# Nanobody substitutions against ribosomal protein bS6

The target is the bacterial small ribosomal subunit protein bS6.

Target sequence: MVQVRIWYLIIMQNYELMLLLNPNTMDEVDQFLDDLKKIIQENKGDLVDTKLLGKRQLAYPINNMNYANYVHLDVKIEPETLPILEEKFRYDQNVFRHLTVKLGV

Starting nanobody: EVQLVESGGGLVQPGGSLTLSCAASGFTVSRNLMAWYRQAPGKKRELVAGIFRSGIAFYMDSVKGRFTISRDNAKNSVYLQMNSLRAEDTAVYYCAAIRSTRSGSGNYWGQGTLVTVSS

Predicted starting complex, target first:
């Protein structure tokens, strides 16, 4: 039997994301999260949860800001969706830093 | 009923150490994003350190290398080991369980434990 090798099923995985966001208006944060949710859903994933940790003082300014908003996200996505999200974070000037942590196997 | 109870605060000299404890009931600490916050007199409450459900920790830059957050799942507790304490670390320290924005309720907080760093 000759088959295209797809026994490596694409399996949704759970990740925790921590984003350090520009501390500007809540509307910009809400829009950012809505856009992120759309990207995740378009890639068959789910933005499961959002947690706000509040402002944290930075050791030195980023874009002349001394603070960032810490936002924690739970996402359930195919691993190939991560590069798409990380590219969005890298080029969004409102994302100061990001950290991706895979939840246990 | 959800409760967070902090303990371990006290008076300590600069350079000293303290371990804060946070015992949780009514929920499981390992299934939640847990954090320590502090509030110095006349200042806003600020994030100090947190621990993801995965067990990965993160820290405010001013405490990185001096403070260590940890979790004991068997005791349903979170700890903050504070070393090389400085006068600016004087504050009331709060344990928090960070809640989803969808919950419609705020974070869970303990009553706080006072840490005073003074000669």
């Amino acid at each position: 039997m000759v088959q295209v090798r797809i026994w490596y099923l694409i399996i949704m995985q759970n990740y925790e994301l921590m984003l350090l966001l520009n501390p500007n208006t809540m509307d910009e944060v809400d829009q950012f999260l809505d856009d992120l949710k759309k990207i995740i859903q378009e890639n068959k994933g789910d933005l499961v949860d959002t947690k706000l940790l509040g402002k944290r003082q930075l050791a030195y300014p980023i874009n002349n800001m001394n603070y960032a908003n810490y936002v924690h996200l739970d996402v359930k996505i195919e691993p190939e969706t991560l590069p798409i999200l990380e590219e969005k974070f890298r080029y969004d000037q409102n994302v100061f830093r990001h950290l991706t942590v895979k939840l246990g196997v | 009923e959800v409760q967070l109870v902090e303990s371990g605060g006290g008076l300590v000299q600069p350079g000293g150490s303290l371990t804060l404890s946070c015992a949780a009931s009514g929920f499981t600490v390992s299934r939640n994003l847990m954090a320590w916050y502090r509030q110095a007199p006349g200042k806003k409450r600020e994030l100090v350190a947190g621990i993801f459900r995965s067990g990965i920790a993160f820290y405010m830059d001013s405490v990185k290398g001096r403070f260590t957050i940890s979790r004991d799942n068997a005791k349903n507790s979170v700890y903050l080991q504070m070393n090389s304490l400085r006068a600016e670390d004087t504050a009331v320290y709060y344990c928090a369980a960070i809640r989803s924005t969808r919950s419609g309720s705020g974070n869970y907080w303990g009553q706080g434990t006072l840490v005073t760093v003074s000669s």

All structures and binding effects here are inferred by computation, not observed in an experiment.

## Candidate 1: p.Leu33Gln

The starting nanobody is the first parent, meaning the best design so far. Its CDR1 residue Leu33 rests against the target's Lys51, Leu53 and His72, and this candidate changes it to glutamine.

The p.Leu33Gln variant will presumably bind far more weakly than the parent, and it is dropped. No reliable model of the complex emerges. Glutamine is about leucine's size, so the likely problem is burying a polar amide in a largely hydrophobic contact.

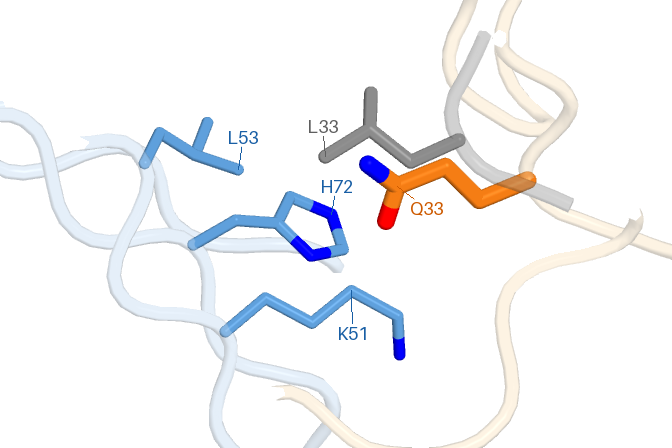
The p.Leu33Gln site, with the old side chain in gray, the new one in orange, and the target's Lys51, Leu53 and His72 in blue. Each close-up shows one of several predicted models, with close polar atoms joined by dashes; only those that persist from model to model count as bonds in the text.

## Candidate 2: p.Ser54Ala

In the nanobody's CDR2, Ser54 hydrogen-bonds to target Glu16 through both backbone and side chain, and touches target Leu103. Alanine removes its hydroxyl.

Predicted binding with p.Ser54Ala improves, making this the new parent. Ala54 keeps the backbone bond and the Leu103 contact. A methyl group may suit the neighboring leucine better, and the hydroxyl's bond may not have repaid the cost of shedding water. Elsewhere, nanobody Asp61 trades a hydrogen bond to the backbone of target Ala59 for a salt bridge with target Arg97, which could also contribute.

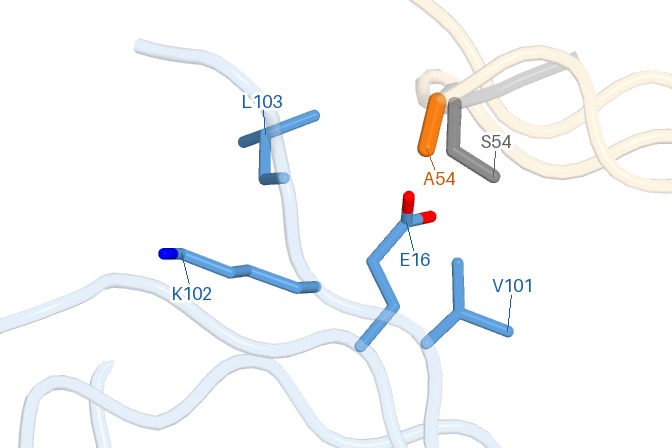
The p.Ser54Ala site beside target Glu16, Val101, Lys102 and Leu103.

## Candidate 3: p.Arg53Lys

Next door in CDR2, Arg53 forms salt bridges with the target's Glu16 and Asp74, bonds to Glu16 through its backbone, and leans on target Leu103. Lysine offers the same charge on a shorter side chain.

The call on p.Arg53Lys: probably indistinguishable from the parent in predicted binding, so arginine stays. Lys53 keeps the backbone bond and the Asp74 bridge. It touches Glu16 without a salt bridge, loses Leu103, and sits near the target's positive Lys51. The retained interactions appear to be enough.

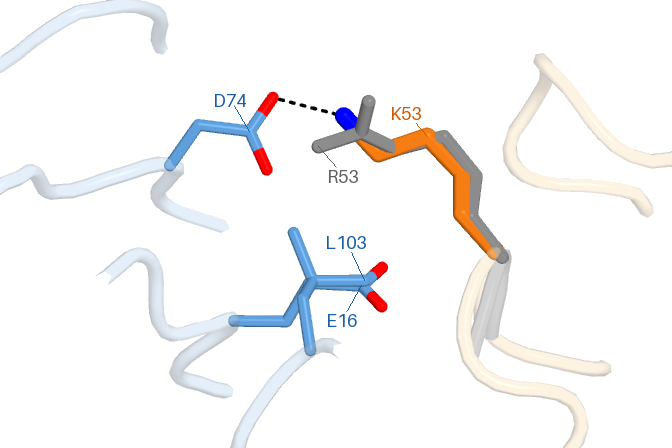
The p.Arg53Lys site with target Glu16, Asp74 and Leu103.

## Candidate 4: p.Ala54Tyr

The parent's Ala54 lies against target Leu103, with its backbone bonded to target Glu16. This substitution replaces its methyl side chain with a large aromatic one.

The p.Ala54Tyr variant is predicted to lose a great deal of affinity, so alanine remains. The nanobody cannot be placed on the target with confidence. Since serine and alanine both fit, the ring probably crowds this spot and pushes the loop away from Glu16.

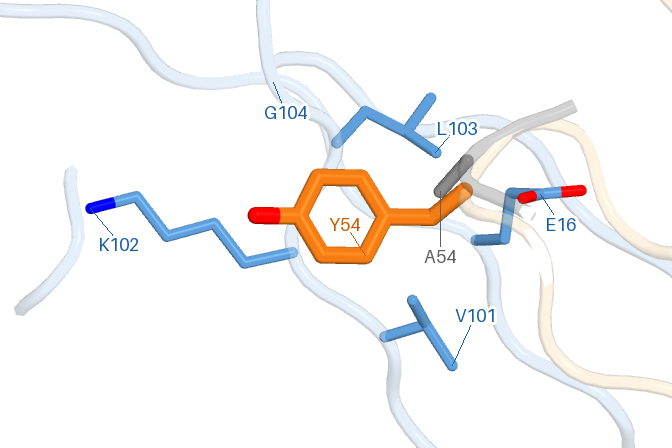
The p.Ala54Tyr site with target Glu16, Val101, Lys102, Leu103 and Gly104.

## Candidate 5: p.Phe52Gly

The nanobody's Phe52, also in CDR2, lies across the target's strands, touching Glu16, Met18, His72, Leu99 and Val101. Glycine removes the side chain entirely.

The p.Phe52Gly variant is expected to bind much more weakly than the parent and is set aside. It yields no trustworthy bound structure. Losing the ring would leave a broad, mostly hydrophobic patch uncovered, and glycine may also loosen the loop.

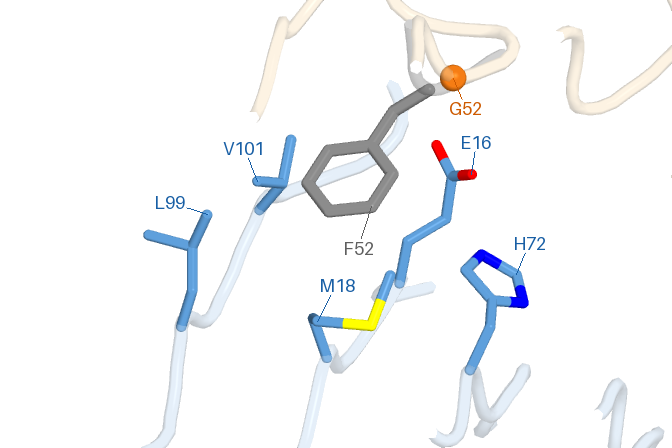
The p.Phe52Gly variant laid onto the parent's pose, with target Glu16, Met18, His72, Leu99 and Val101.

## Candidate 6: p.Phe52Asn

This candidate swaps the same Phe52 ring, which covers the target patch around Met18 and Leu99, for asparagine's small polar amide.

Modeled binding with p.Phe52Asn worsens sharply, and the parent stands. The complex is too uncertain to read contacts from. Asparagine likely covers too little of the patch, and the nonpolar side chains there offer its amide little to bond with.

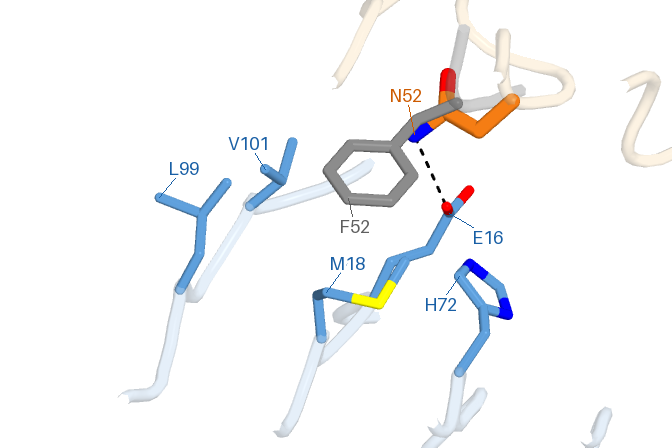
The p.Phe52Asn site among target Glu16, Met18, His72, Leu99 and Val101.

## Candidate 7: p.Phe58Tyr

At the end of the nanobody's CDR2, Phe58 presses on the target's Met18 and Leu53. Tyrosine adds a hydroxyl to the tip of the ring.

The prediction for p.Phe58Tyr: probably far looser than the parent, which keeps its phenylalanine. No convincing binding arrangement is found. One plausible reason is that the hydroxyl lands in hydrophobic surroundings, giving up water without finding a partner.

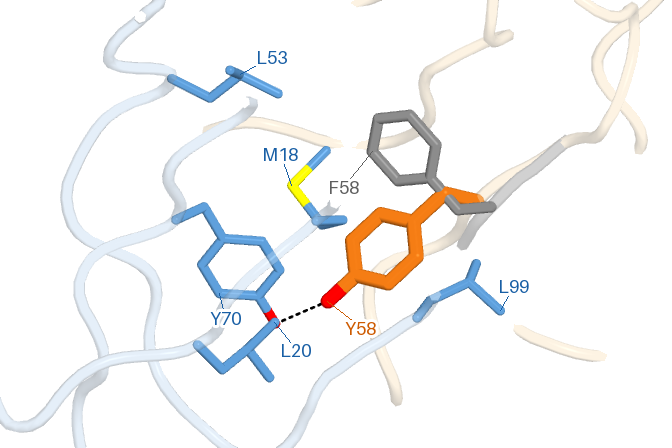
The p.Phe58Tyr site with target Met18, Leu20, Leu53, Tyr70 and Leu99.

## Candidate 8: p.Phe52Asp

Nanobody Phe52 touches the target's Glu16 and His72 as well as the nonpolar residues beside them. Aspartate puts a short, negatively charged side chain there.

The p.Phe52Asp variant is computed to lose much of its affinity and is not kept. Its position on the target is unresolved. Beyond sacrificing the ring's packing, it would probably bury a charge close to the similarly charged Glu16.

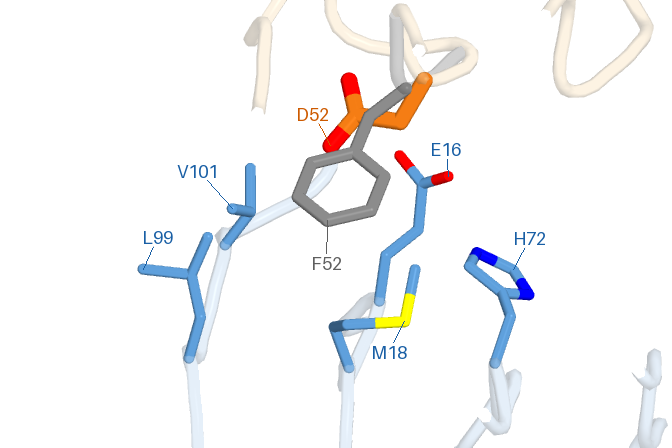
The p.Phe52Asp variant superimposed on the parent's pose, with target Glu16, Met18, His72, Leu99 and Val101.

## Candidate 9: p.Phe52Tyr

Here nanobody Phe52 becomes tyrosine, preserving the ring that meets target Met18, Leu99 and their neighbors while adding a hydroxyl.

The p.Phe52Tyr variant will presumably show far weaker binding than the parent, so Phe52 stays. There is no dependable model of its contacts. An aromatic ring alone is apparently insufficient: the site may be too snug or too nonpolar for the extra oxygen.

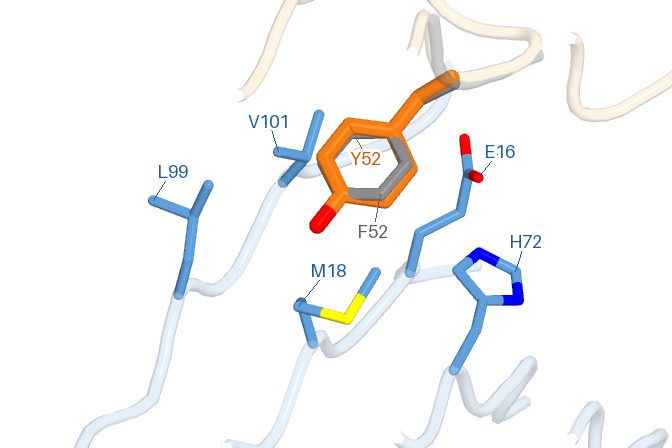
The p.Phe52Tyr site against target Glu16, Met18, His72, Leu99 and Val101.

## Candidate 10: p.Arg102Pro

In the current parent's model, CDR3 residue Arg102 only grazes target Val48. Proline removes its charge and constrains the backbone.

Predicted binding with p.Arg102Pro worsens greatly, and the substitution is discarded. No credible complex results. So slight a contact hardly explains the loss, which suggests that proline's rigid ring, or its missing backbone NH, distorts CDR3.

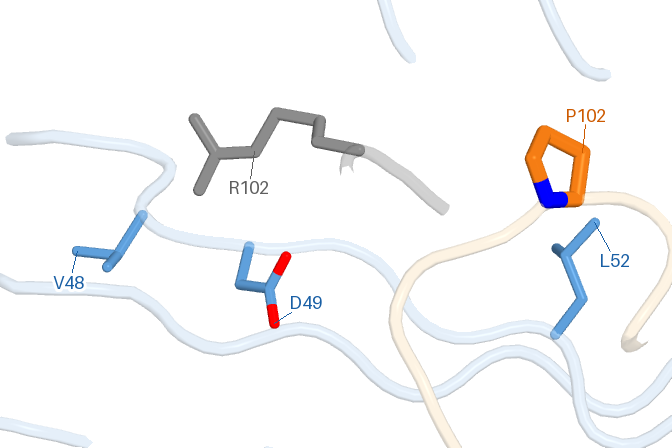
The p.Arg102Pro variant laid onto the parent's pose, with target Val48, Asp49 and Leu52.

## Candidate 11: p.Thr101Val

The nanobody's Thr101, in CDR3, pairs backbone to backbone with target Thr50, and its hydroxyl also bonds to that residue's backbone. It nestles against target Thr50, Lys51 and Leu52. Valine has nearly the same shape, with a methyl in place of the hydroxyl.

The p.Thr101Val variant is predicted to gain affinity and becomes the parent. The new valine keeps the backbone pairing and the packing with Thr50 and Leu52, while the hydroxyl bond and Lys51 contact disappear. Valine favors an extended backbone and is cheaper to bury beside a leucine, which may outweigh the lost bond. Nanobody Lys64 also comes near target Arg97, a pairing of like charges that is unlikely to help.

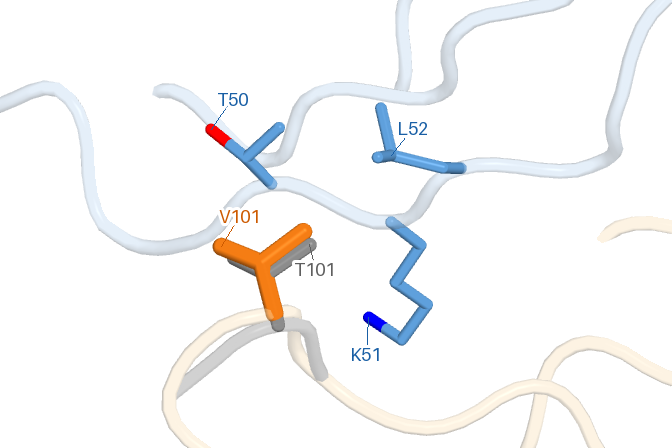
The p.Thr101Val site alongside target Thr50, Lys51 and Leu52.

## Candidate 12: p.Arg102Asn

In the new parent, Arg102 hydrogen-bonds to the backbone of target Val48 and forms a salt bridge with target Asp49. Asparagine is shorter and neutral.

The p.Arg102Asn variant is expected to bind on par with the parent, which is retained. Asn102 makes no lasting contact with the target, so arginine's interactions seem to add little. This supports the idea that proline's trouble lies in the backbone.

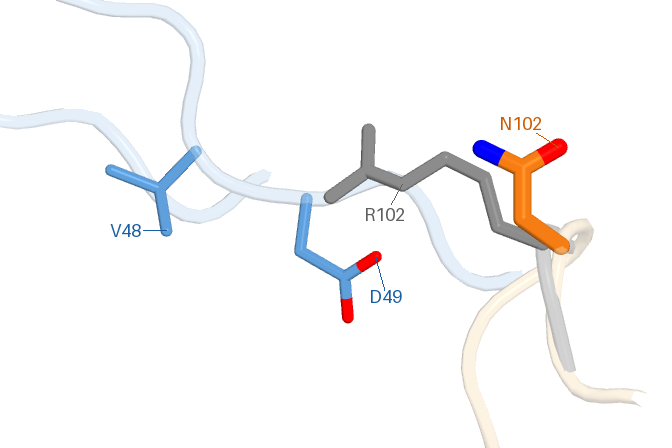
The p.Arg102Asn site with target Val48 and Asp49.

## Candidate 13: p.Arg53Lys on the Val101 parent

Lysine replaces nanobody Arg53 again, now with valine in CDR3. In this parent, the arginine bridges to target Glu16 and Asp74, touches target Glu16 and Leu103, and has its backbone bond to Glu16.

Computed binding with p.Arg53Lys holds, and the parent is unchanged. Lysine again keeps the backbone bond, Glu16 packing and Asp74 bridge while approaching target Lys51. Nanobody Lys64 no longer sits close to target Arg97. In both backgrounds, the Glu16 salt bridge looks dispensable.

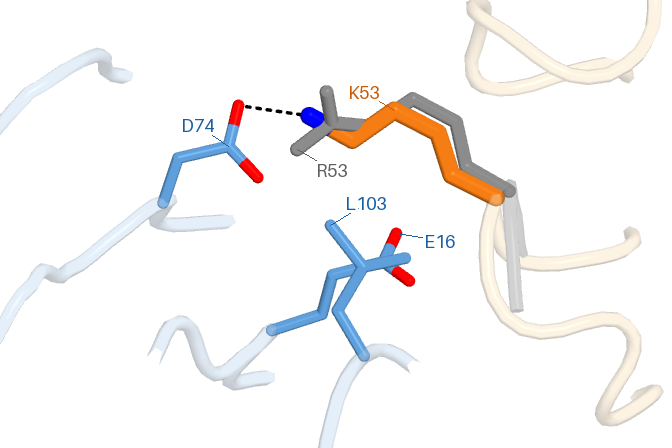
The p.Arg53Lys site near target Glu16, Asp74 and Leu103.

## Candidate 14: p.Phe52Tyr on the Val101 parent

The updated parent's Phe52 still contacts target Glu16, Met18, His72, Leu99 and Val101. This candidate gives it the tyrosine hydroxyl once more.

The prediction for p.Phe52Tyr: probably much looser than the parent, so it is left behind. Again the bound arrangement is uncertain. The repeat suggests that the hydroxyl is a local mismatch, unrelieved by the change in CDR3.

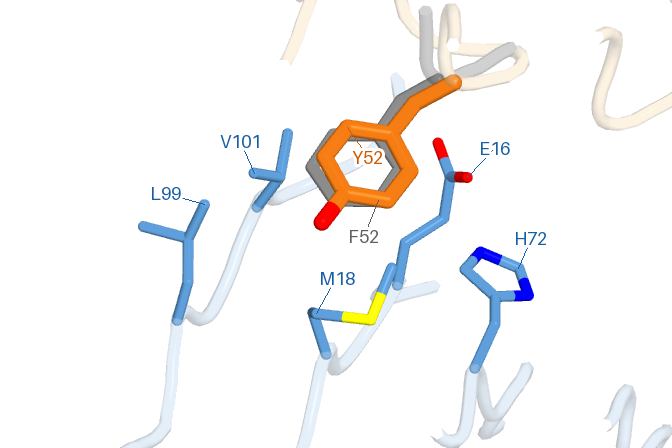
The p.Phe52Tyr site with target Glu16, Met18, His72, Leu99 and Val101.

## Candidate 15: p.Ser100Pro

Ser100, in the nanobody's CDR3, hydrogen-bonds to target Asp49. Proline replaces its polar side chain with a nonpolar ring closed onto the backbone.

The p.Ser100Pro variant is expected to gain affinity and takes over as parent. Pro100 gives up the hydrogen bond and settles against target Asp49 and Lys51. Besides adding packing, it may hold the loop in shape for the adjacent backbone pairing with target Thr50, reducing the flexibility lost on binding.

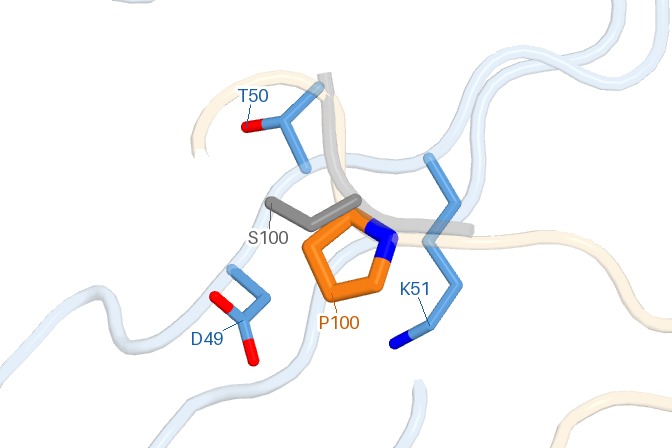
The p.Ser100Pro site beside target Asp49, Thr50 and Lys51.

## Candidate 16: p.Phe58Tyr on the Pro100 parent

Nanobody Phe58 still rests on target Met18 and Leu53. Tyrosine now replaces it with both CDR3 substitutions in place.

The p.Phe58Tyr variant will presumably bind more weakly than the parent and is not adopted. The loss is less severe than before, and Tyr58 is modeled against the same Met18 and Leu53. The contacts alone do not explain the drop, though an unpartnered hydroxyl would fit both results.

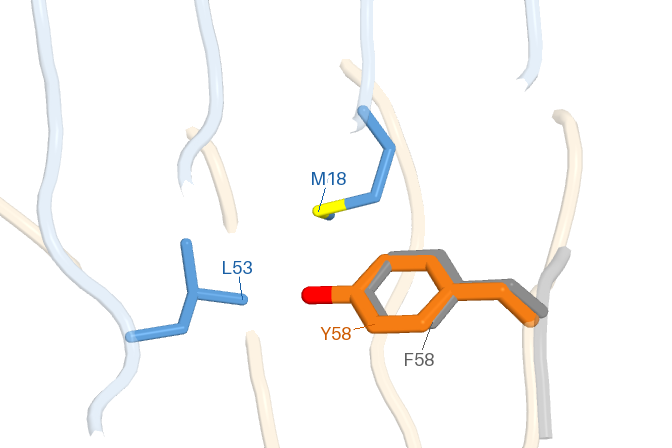
The p.Phe58Tyr site with target Met18 and Leu53.

## The best design: p.Ser54Ala/p.Ser100Pro/p.Thr101Val

The top-ranked nanobody is candidate 15. It is predicted to bind far better than the starting design, with moderate confidence in the modeled interface.

Final sequence: EVQLVESGGGLVQPGGSLTLSCAASGFTVSRNLMAWYRQAPGKKRELVAGIFRAGIAFYMDSVKGRFTISRDNAKNSVYLQMNSLRAEDTAVYYCAAIRPVRSGSGNYWGQGTLVTVSS

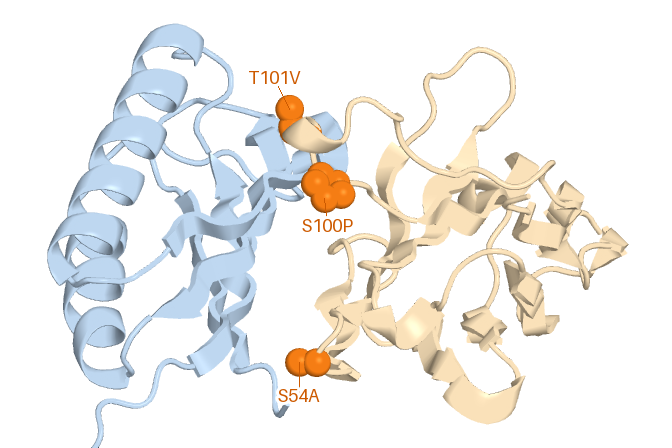
The whole complex, with the target in pale blue, the nanobody in pale orange, and the p.Ser54Ala/p.Ser100Pro/p.Thr101Val side chains as orange spheres.

## What bS6 wants from a binder

The predictions favor hydrophobic coverage of the target's strands. Nanobody Phe52 covers the patch around target Met18 and Leu99, Phe58 spans target Met18 and Leu53, and Leu33 meets target Lys51, Leu53 and His72. Every replacement tried at these positions lowers predicted binding, even the addition of a hydroxyl.

Around that core, the models favor arginine or lysine at nanobody position 53, facing target Asp74, and a small residue at 54, preferably alanine, with both backbones bonded to target Glu16. In CDR3 they prefer proline at 100 and valine at 101, which keep the backbone pairing with target Thr50 while giving up side-chain hydrogen bonds. Position 102 accepts either arginine or asparagine.

The changes to avoid in the nanobody, on these predictions, are polar groups at 33, 52 and 58, loss of the ring at 52, bulk at 54, and proline at 102.